Shaping an antibody to a bacterial ferredoxin-type protein

How do you grip a surface where acids, bases and greasy methionines sit side by side? Covering the greasy parts means pushing water away from neighbouring charges, which then need new partners. That is the problem posed by this patch of helices and loops on a bacterial 4Fe-4S ferredoxin-type domain-containing protein. The structures and binding effects we discuss are all model predictions, and experiments might show otherwise.

Here is the target: MGYHEWKSCIDACLQCAAVCNHCAASCTQEDDVNMMANCIALDMQCAAVCYTAAQLMSMGSDKAKAMCVICAELCEACGNECGKHDMKHCQECSQLCLACAQECRKMAA

And here is our starting antibody Fv: VH: EVQLVESGGGLVQPGGSLRLSCAASGLTLSKYDVRWVRQAPGKGLEWVSLINHEGHTKYADSVKGRFIISRHNSKNILYLQMNSLRAEDTAVYFCARFFILQDGPVWGQGTAVTVSA VL: DIQLTQSPSFLSASVGDRVTITCRASQGIDDGLAWYQQKPGRAPKLLIYAADKLQSGVPSRFSGSGSGTVFTLTISSLQPEDFATYYCQQDESYPQTFGQGTKLEIK

Predicted starting complex, target first:
Amino acid sequence: MGYHEWKSCIDACLQCAAVCNHCAASCTQEDDVNMMANCIALDMQCAAVCYTAAQLMSMGSDKAKAMCVICAELCEACGNECGKHDMKHCQECSQLCLACAQECRKMAA
Amino acid sequence: EVQLVESGGGLVQPGGSLRLSCAASGLTLSKYDVRWVRQAPGKGLEWVSLINHEGHTKYADSVKGRFIISRHNSKNILYLQMNSLRAEDTAVYFCARFFILQDGPVWGQGTAVTVSA
Amino acid sequence: DIQLTQSPSFLSASVGDRVTITCRASQGIDDGLAWYQQKPGRAPKLLIYAADKLQSGVPSRFSGSGSGTVFTLTISSLQPEDFATYYCQQDESYPQTFGQGTKLEIK
């Protein structure tokens, strides 16, 4: 279990974390931020666990698979919520979160 | 097959009312941001109103207080109640869900509204 | 609301020409810009999303570029079926607004 074996999932998590932070920041620019509240909350949770999962996988931690289970669940929830909004930053976030969830599920299997 | 079909357009006098309907098939309207866009004869596309998946609504300034967007979830129909109609509301009205990455946008073919004496 | 201004408003060109349409946003919209083609009596058809990504089924002669406030749509070799009105749309924030349109006529 090494860095190179897990690299696809690591890259997906880092990309997902970045886009979730971008999406959250973009959502706060809406005049009616309340319309985006669920998306923002899930973006922040998803970004946090994605950074942690990437770190544990990069270090070869025996806790990496357990973290990927949690990461997959939060990424799926975030992807589904963001995908309901047709703004570009929400759609991009949804795409990368759902792809990351799939990578994390493969990793945890 | 994903489809949006508008209906309810017609000729109406200034000050009158119409209700437009948009029936969806292959698409669950309550899962998305959906909206009305209009196009006056020979003019460009103008955003009119939206309702998001949580039921929050927004309106263009030109129609605020006169138009009401709503959605009937079990019938899968989007509505636009147009009150106090003016000549400048004359347009083809489109129902739309804008672009999402897994699916392209979905537009109806439009329903024509003419407001004239 | 974010205003989008297209230039030119009207364009006449010959089959085979390269044409470019510009869209300017009143504030930064990152890459949140789409391009639509509309023929008379028809609903708009998406060509480009996220500033530079080609929608499935759209000919490769269409391309987009730009970010921030200035964006372009390019048709590399104009075809007879490309006469239409072209609209940019910002989808970075609610409400997703449209440019005023560019009418393209083919000589």

Numbering runs sequentially along each chain. Antibody residues carry HC or LC, for heavy or light chain, and all others are the target's. Each candidate is built on, and compared with, the best design so far, which we call the reference.

1. After mutating HC histidine 56 to tyrosine, LC tyrosine 94 to isoleucine and LC glutamine 96 to arginine, predicted binding deteriorates. Originally, HC His56 touches Met35, LC Tyr94 lies against Glu30, Met35, Met36 and Met87, and LC Gln96 hydrogen-bonds to Asp86. The candidate cannot be placed reliably, so contacts offer no explanation.

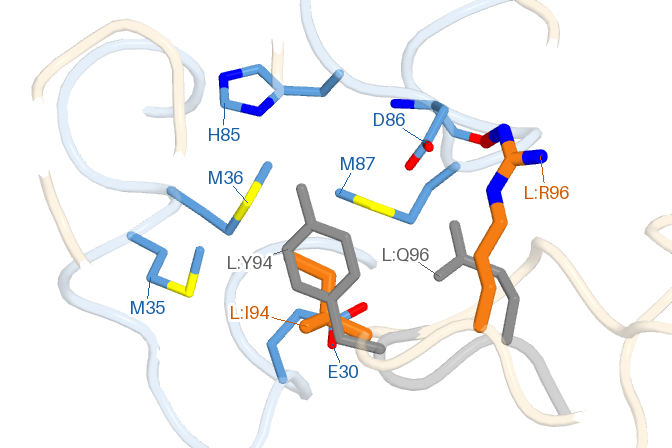
LC tyrosine 94 to isoleucine and glutamine 96 to arginine near Met35, Asp86 and Met87, with old side chains gray, new ones orange and target residues blue. Dashes in these pictures mark polar contacts in a single prediction; the text goes by what most predictions agree on, which may be fewer bonds.

2. With HC aspartate 33 to tyrosine and HC histidine 56 to tyrosine, predicted recognition improves over the reference. HC Asp33, in CDR-H1, makes a backbone hydrogen bond with Lys84 but sits near the like-charged Asp86. Tyrosine instead covers Met35, His85 and Asp86 and hydrogen-bonds to His85, while HC Tyr56 stays on Met35. LC Tyr94 gains hydrogen bonds to Asp86, though CDR-H2 loses those to Glu81 and Asn38. Trading repulsion for aromatic contact plausibly helps, and both mutations go forward.

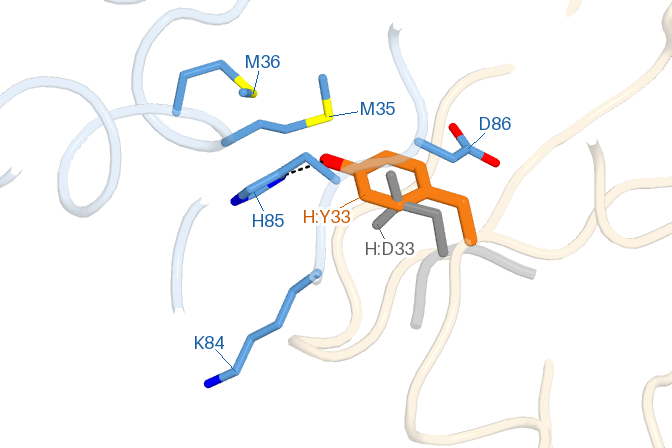
HC aspartate 33 to tyrosine, with Met35, Lys84, His85 and Asp86.

3. For HC tyrosine 33 to histidine, HC tyrosine 56 to phenylalanine and HC isoleucine 100 to valine, the predicted outlook is negative. HC His33 still bonds to His85 but no longer reaches Met35. HC Phe56 touches Asp32 and Met35, and HC Val100 keeps Gln91 but leaves Asp86. Thinner coverage may be the cost.

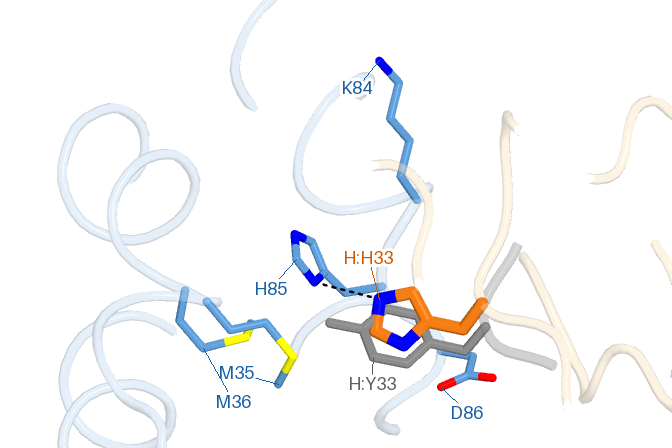
HC tyrosine 33 to histidine, with Met35, His85 and Asp86.

4. If we mutate HC isoleucine 100 to threonine, HC leucine 101 to isoleucine and LC glycine 32 to alanine, we expect stronger binding. In CDR-H3, HC Thr100 keeps Gln91 and withdraws from Asp86, while HC Ile101 preserves the contacts with Gln91 and Gln95. In CDR-L1, alanine's methyl rests against Lys88, which glycine only grazes, and LC Asp91 gains a hydrogen bond to that lysine's backbone. A snugger fit there may help, but no mutation is isolated. All three enter the reference.

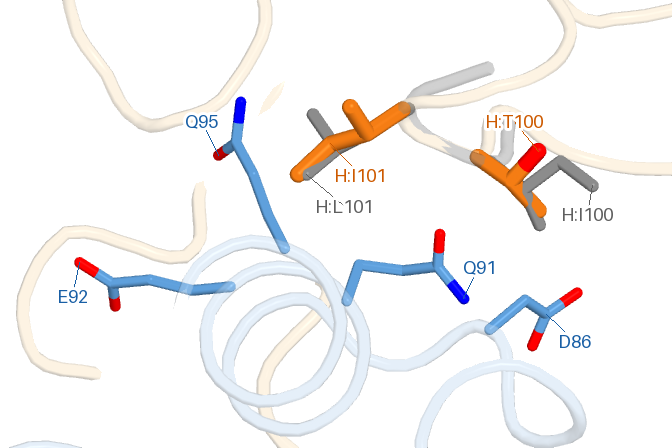
HC leucine 101 to isoleucine and isoleucine 100 to threonine, with Asp86, Gln91 and Gln95.

5. Take LC glutamate 92 to glycine with LC tyrosine 94 to isoleucine: the computed verdict is neutral. Both sit in CDR-L3. Glycine keeps the hydrogen bond to His89, which needs only backbone. Isoleucine loses tyrosine's bonds to Asp86 but still covers Glu30, Met35 and Met87, suggesting that bulk matters more here than the hydroxyl. The reference stands.

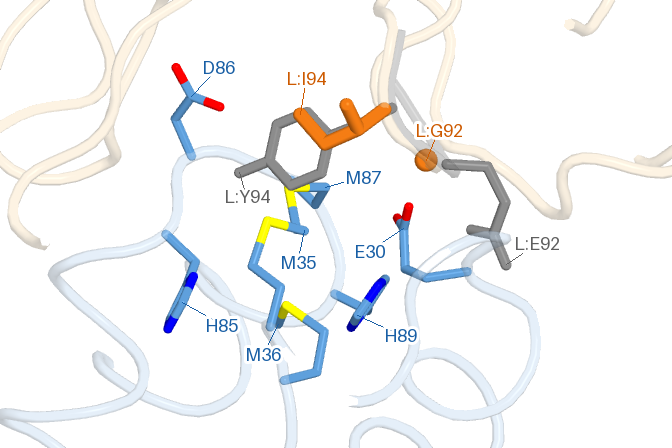
LC tyrosine 94 to isoleucine and glutamate 92 to glycine, with Glu30, Met35, Met87 and His89.

6. Following LC aspartate 31 to tryptophan, LC alanine 50 to proline and LC aspartate 91 to asparagine, binding is predicted to weaken. All three original residues touch Lys88. Tryptophan forfeits the salt bridge, proline loses contact, and asparagine keeps a backbone bond to the lysine but no longer nestles against it. Dismantling this acidic cradle probably hurts.

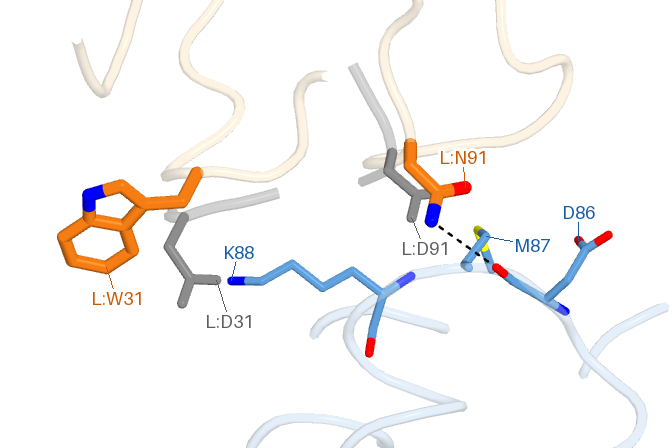
LC aspartate 91 to asparagine and aspartate 31 to tryptophan, with Asp86, Met87 and Lys88.

7. In the candidate with HC isoleucine 101 to leucine and LC tyrosine 94 to proline, modelled recognition is poorer. Leucine makes the same contacts as isoleucine. Proline, which has no backbone NH, loses the hydrogen bond to Glu30, along with the Met35 and Asp86 contacts, and touches only Met87. That makes it the likelier cause.

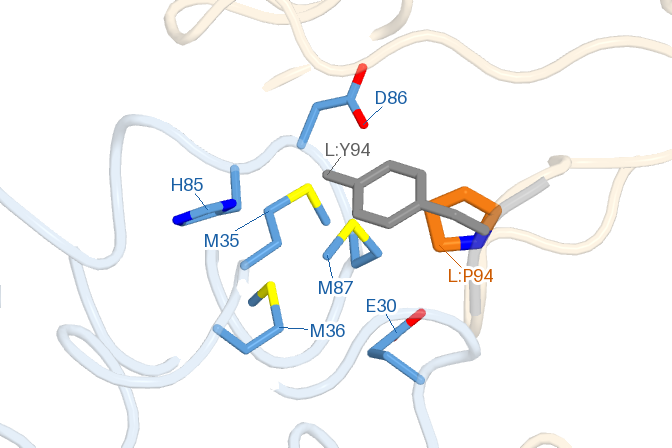
LC tyrosine 94 to proline, with Glu30, Met35, Asp86 and Met87.

8. For LC alanine 32 to tryptophan with LC tyrosine 94 to glutamate, the predicted outlook is strongly negative. No dependable structure emerges, so we can only speculate. Tryptophan may be too large where alanine meets Lys88, and glutamate would bring another acid to where tyrosine contacts Glu30 and Asp86.

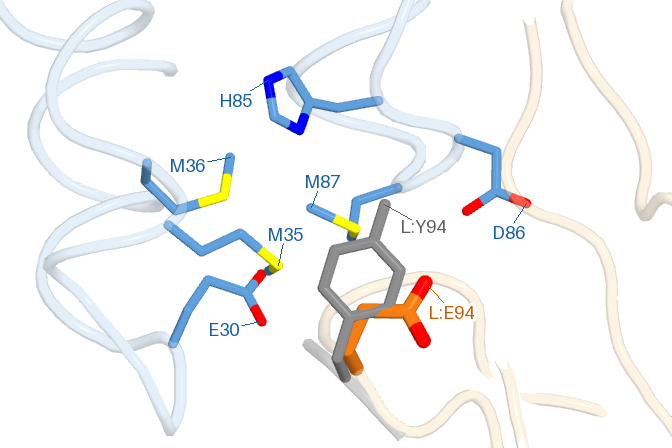
LC tyrosine 94 to glutamate, with Glu30, Met35, Asp86 and Met87.

9. If we change HC threonine 100 to isoleucine and LC tyrosine 94 to serine, the antibody is expected to bind less strongly. Isoleucine regains contact with Asp86. Serine keeps only the backbone bond to Glu30, leaving Met35 and Met87 behind, and contacts around Lys88 also loosen. A small hydroxyl seems a poor substitute for the ring.

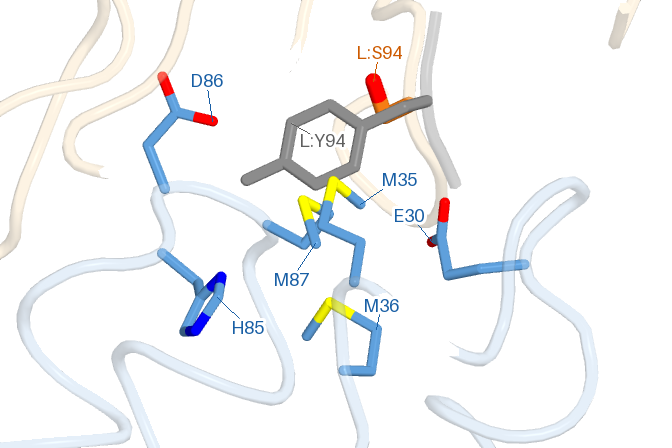
LC tyrosine 94 to serine, with Glu30, Met35 and Met87.

10. Now LC aspartate 31 to tryptophan with LC glutamine 96 to asparagine: the computed verdict is a loss. This time tryptophan lies against Lys88 and Glu92, but again the salt bridge goes. The shorter asparagine loses the hydrogen bond to Asp86. Added bulk apparently does not repay the missing polar partners.

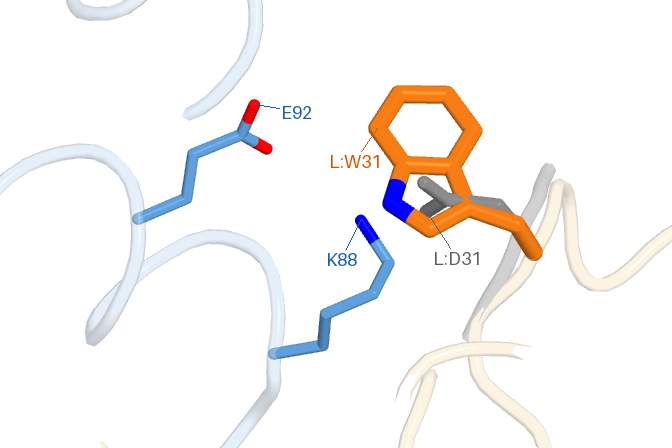
LC aspartate 31 to tryptophan, with Lys88 and Glu92.

11. After HC phenylalanine 98 to glycine, LC tyrosine 94 to serine and LC glutamine 96 to methionine, predicted binding deteriorates sharply. Serine again leaves the target's methionines, and LC Met96 cannot replace glutamine's bond to Asp86. HC position 98 only brushes Asp86 with either residue, so any cost of glycine may lie in a floppier CDR-H3.

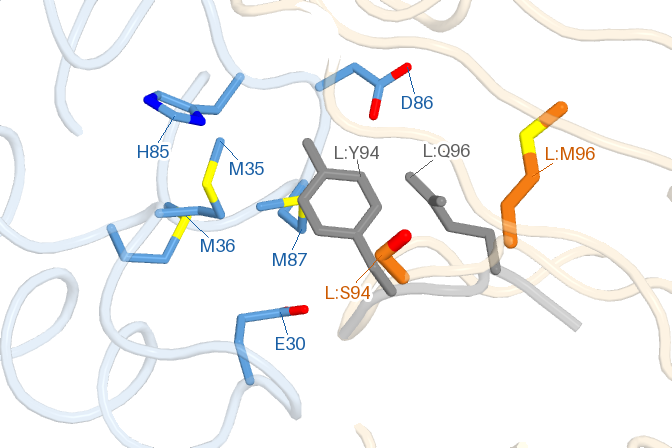
LC tyrosine 94 to serine and glutamine 96 to methionine, with Met35, Asp86 and Met87.

12. With HC tyrosine 33 to glutamate, HC tyrosine 56 to serine and LC proline 95 to serine, predicted recognition is far poorer. Glutamate bonds to His85 and the Asp86 backbone, but leaves Met35 and restores a negative charge beside Asp86, a plausible penalty. HC Ser56 keeps Met35 and loses Asp32. LC position 95 has no lasting contact either way.

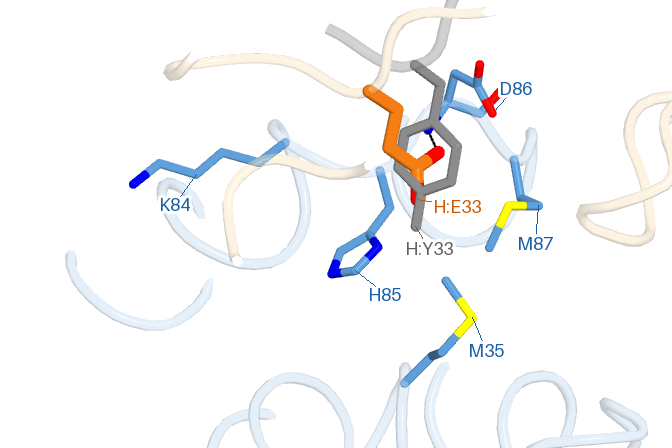
HC tyrosine 33 to glutamate, with Met35, His85 and Asp86.

13. For HC tyrosine 33 to phenylalanine, HC threonine 100 to arginine and LC aspartate 30 to alanine, the modelled outlook is unfavorable. Phenylalanine still covers Met35 and His85, but loses the His85 hydrogen bond and the Asp86 contact. Alanine gives up a bond to His22. Arginine's new bond to the Gly83 backbone seemingly fails to compensate.

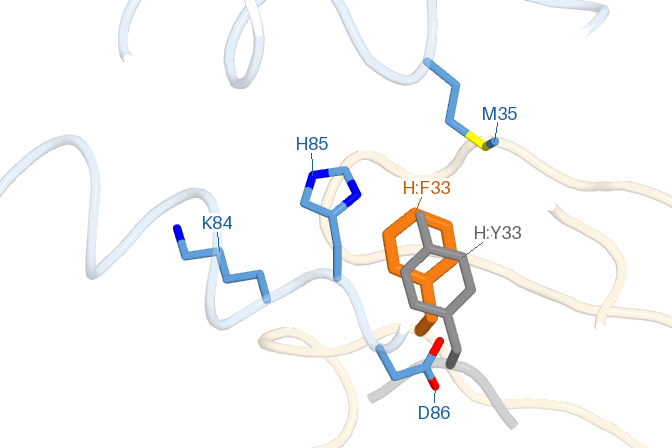
HC tyrosine 33 to phenylalanine, with Met35, His85 and Asp86.

14. If we mutate HC tyrosine 33 to valine and HC arginine 35 to methionine, we expect much weaker binding. The salt bridge from HC Arg35 to Asp86 disappears, as does the ring's hold on Met35 and His85. The antibody settles in a different position, with valine just skimming Gln91 and Gln95. Together, the original residues probably anchor its orientation.

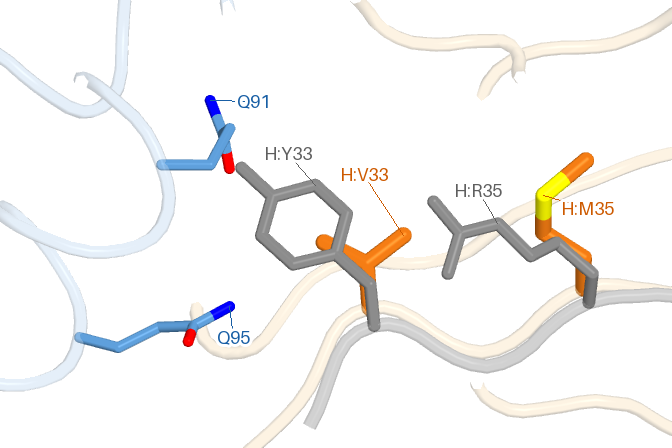
HC tyrosine 33 to valine and arginine 35 to methionine near Gln91 and Gln95, with the old binder laid onto the new pose.

15. Consider HC threonine 100 to isoleucine, LC tyrosine 94 to serine and LC glutamine 96 to methionine: the computed verdict is a loss. Isoleucine touches Asp86 again, and LC Met96 meets Asp86 and Met87 without glutamine's hydrogen bond. Serine once more sheds tyrosine's broad contacts. The drop is milder than in candidate 11, hinting that HC Phe98 matters, although HC position 100 differs too.

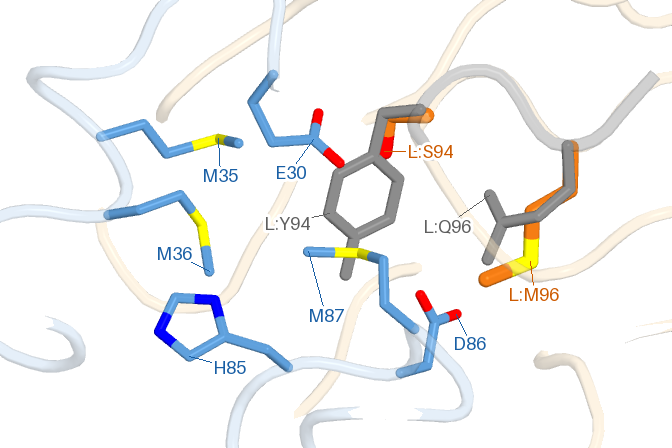
LC tyrosine 94 to serine and glutamine 96 to methionine, with Glu30, Met35, Asp86 and Met87.

16. After HC threonine 100 to asparagine and LC serine 93 to arginine, predicted binding remains comparable. Asparagine weakens the contact with Gln91. Arginine, replacing a serine that hardly meets the target, bonds to the Gln29 backbone and forms a salt bridge with the target's Asp31. These effects may cancel, or both may be small. The reference stays.

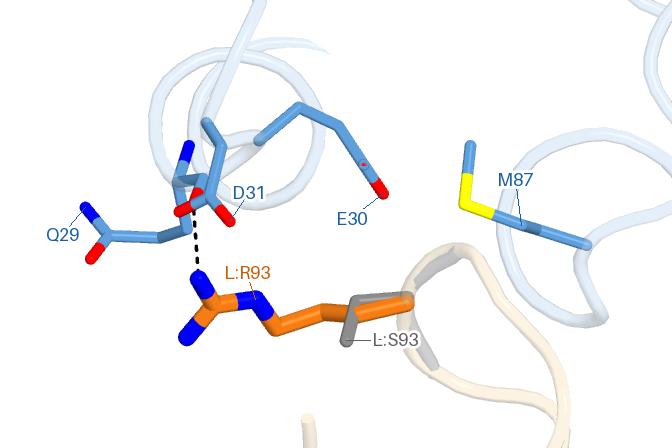
LC serine 93 to arginine, with the target's Gln29, Glu30 and Asp31.

Our best design is therefore candidate 4, carrying HC Tyr33, Tyr56, Thr100 and Ile101, and LC Ala32. It is predicted to bind far better than the start, with moderate confidence in its interface.

Its sequence is: VH: EVQLVESGGGLVQPGGSLRLSCAASGLTLSKYYVRWVRQAPGKGLEWVSLINHEGYTKYADSVKGRFIISRHNSKNILYLQMNSLRAEDTAVYFCARFFTIQDGPVWGQGTAVTVSA VL: DIQLTQSPSFLSASVGDRVTITCRASQGIDDALAWYQQKPGRAPKLLIYAADKLQSGVPSRFSGSGSGTVFTLTISSLQPEDFATYYCQQDESYPQTFGQGTKLEIK

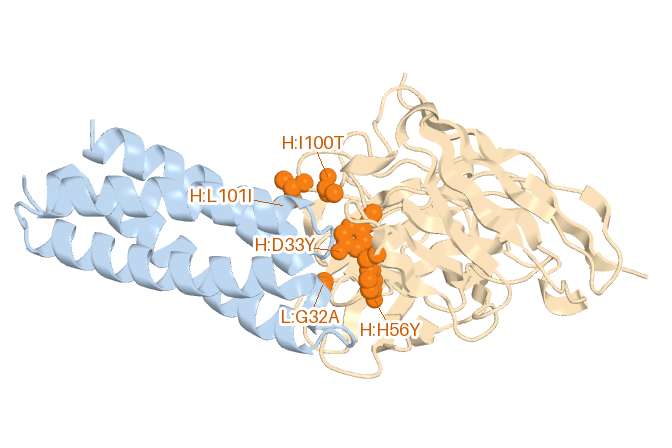
The whole final complex, target pale blue and binder pale orange, with side chains that differ from the start as orange spheres.

So what does this target want? Since mutations always come in groups, our answer is an inference. The predictions favor a binder that encloses the loop from His85 to Met87 and the adjoining Lys88. Asp86 is best served by the positive charge of HC Arg35 and the long amide of LC Gln96. Lys88 suits the acidic LC Asp31 and Asp91, with small alanines at LC positions 32 and 50.

Around Met35, the predictions favor tyrosines at HC positions 33 and 56, and a bulky, largely nonpolar residue at LC position 94 that also covers Met87 and keeps its backbone bond to Glu30. HC Ile101 suits Gln91 and Gln95, while LC positions 92 and 93 look more forgiving. The predictions argue against adding acids beside Asp86, shrinking the side chains over the methionines, crowding Lys88 with tryptophan, or leaving Asp86 or Lys88 without its charged partner.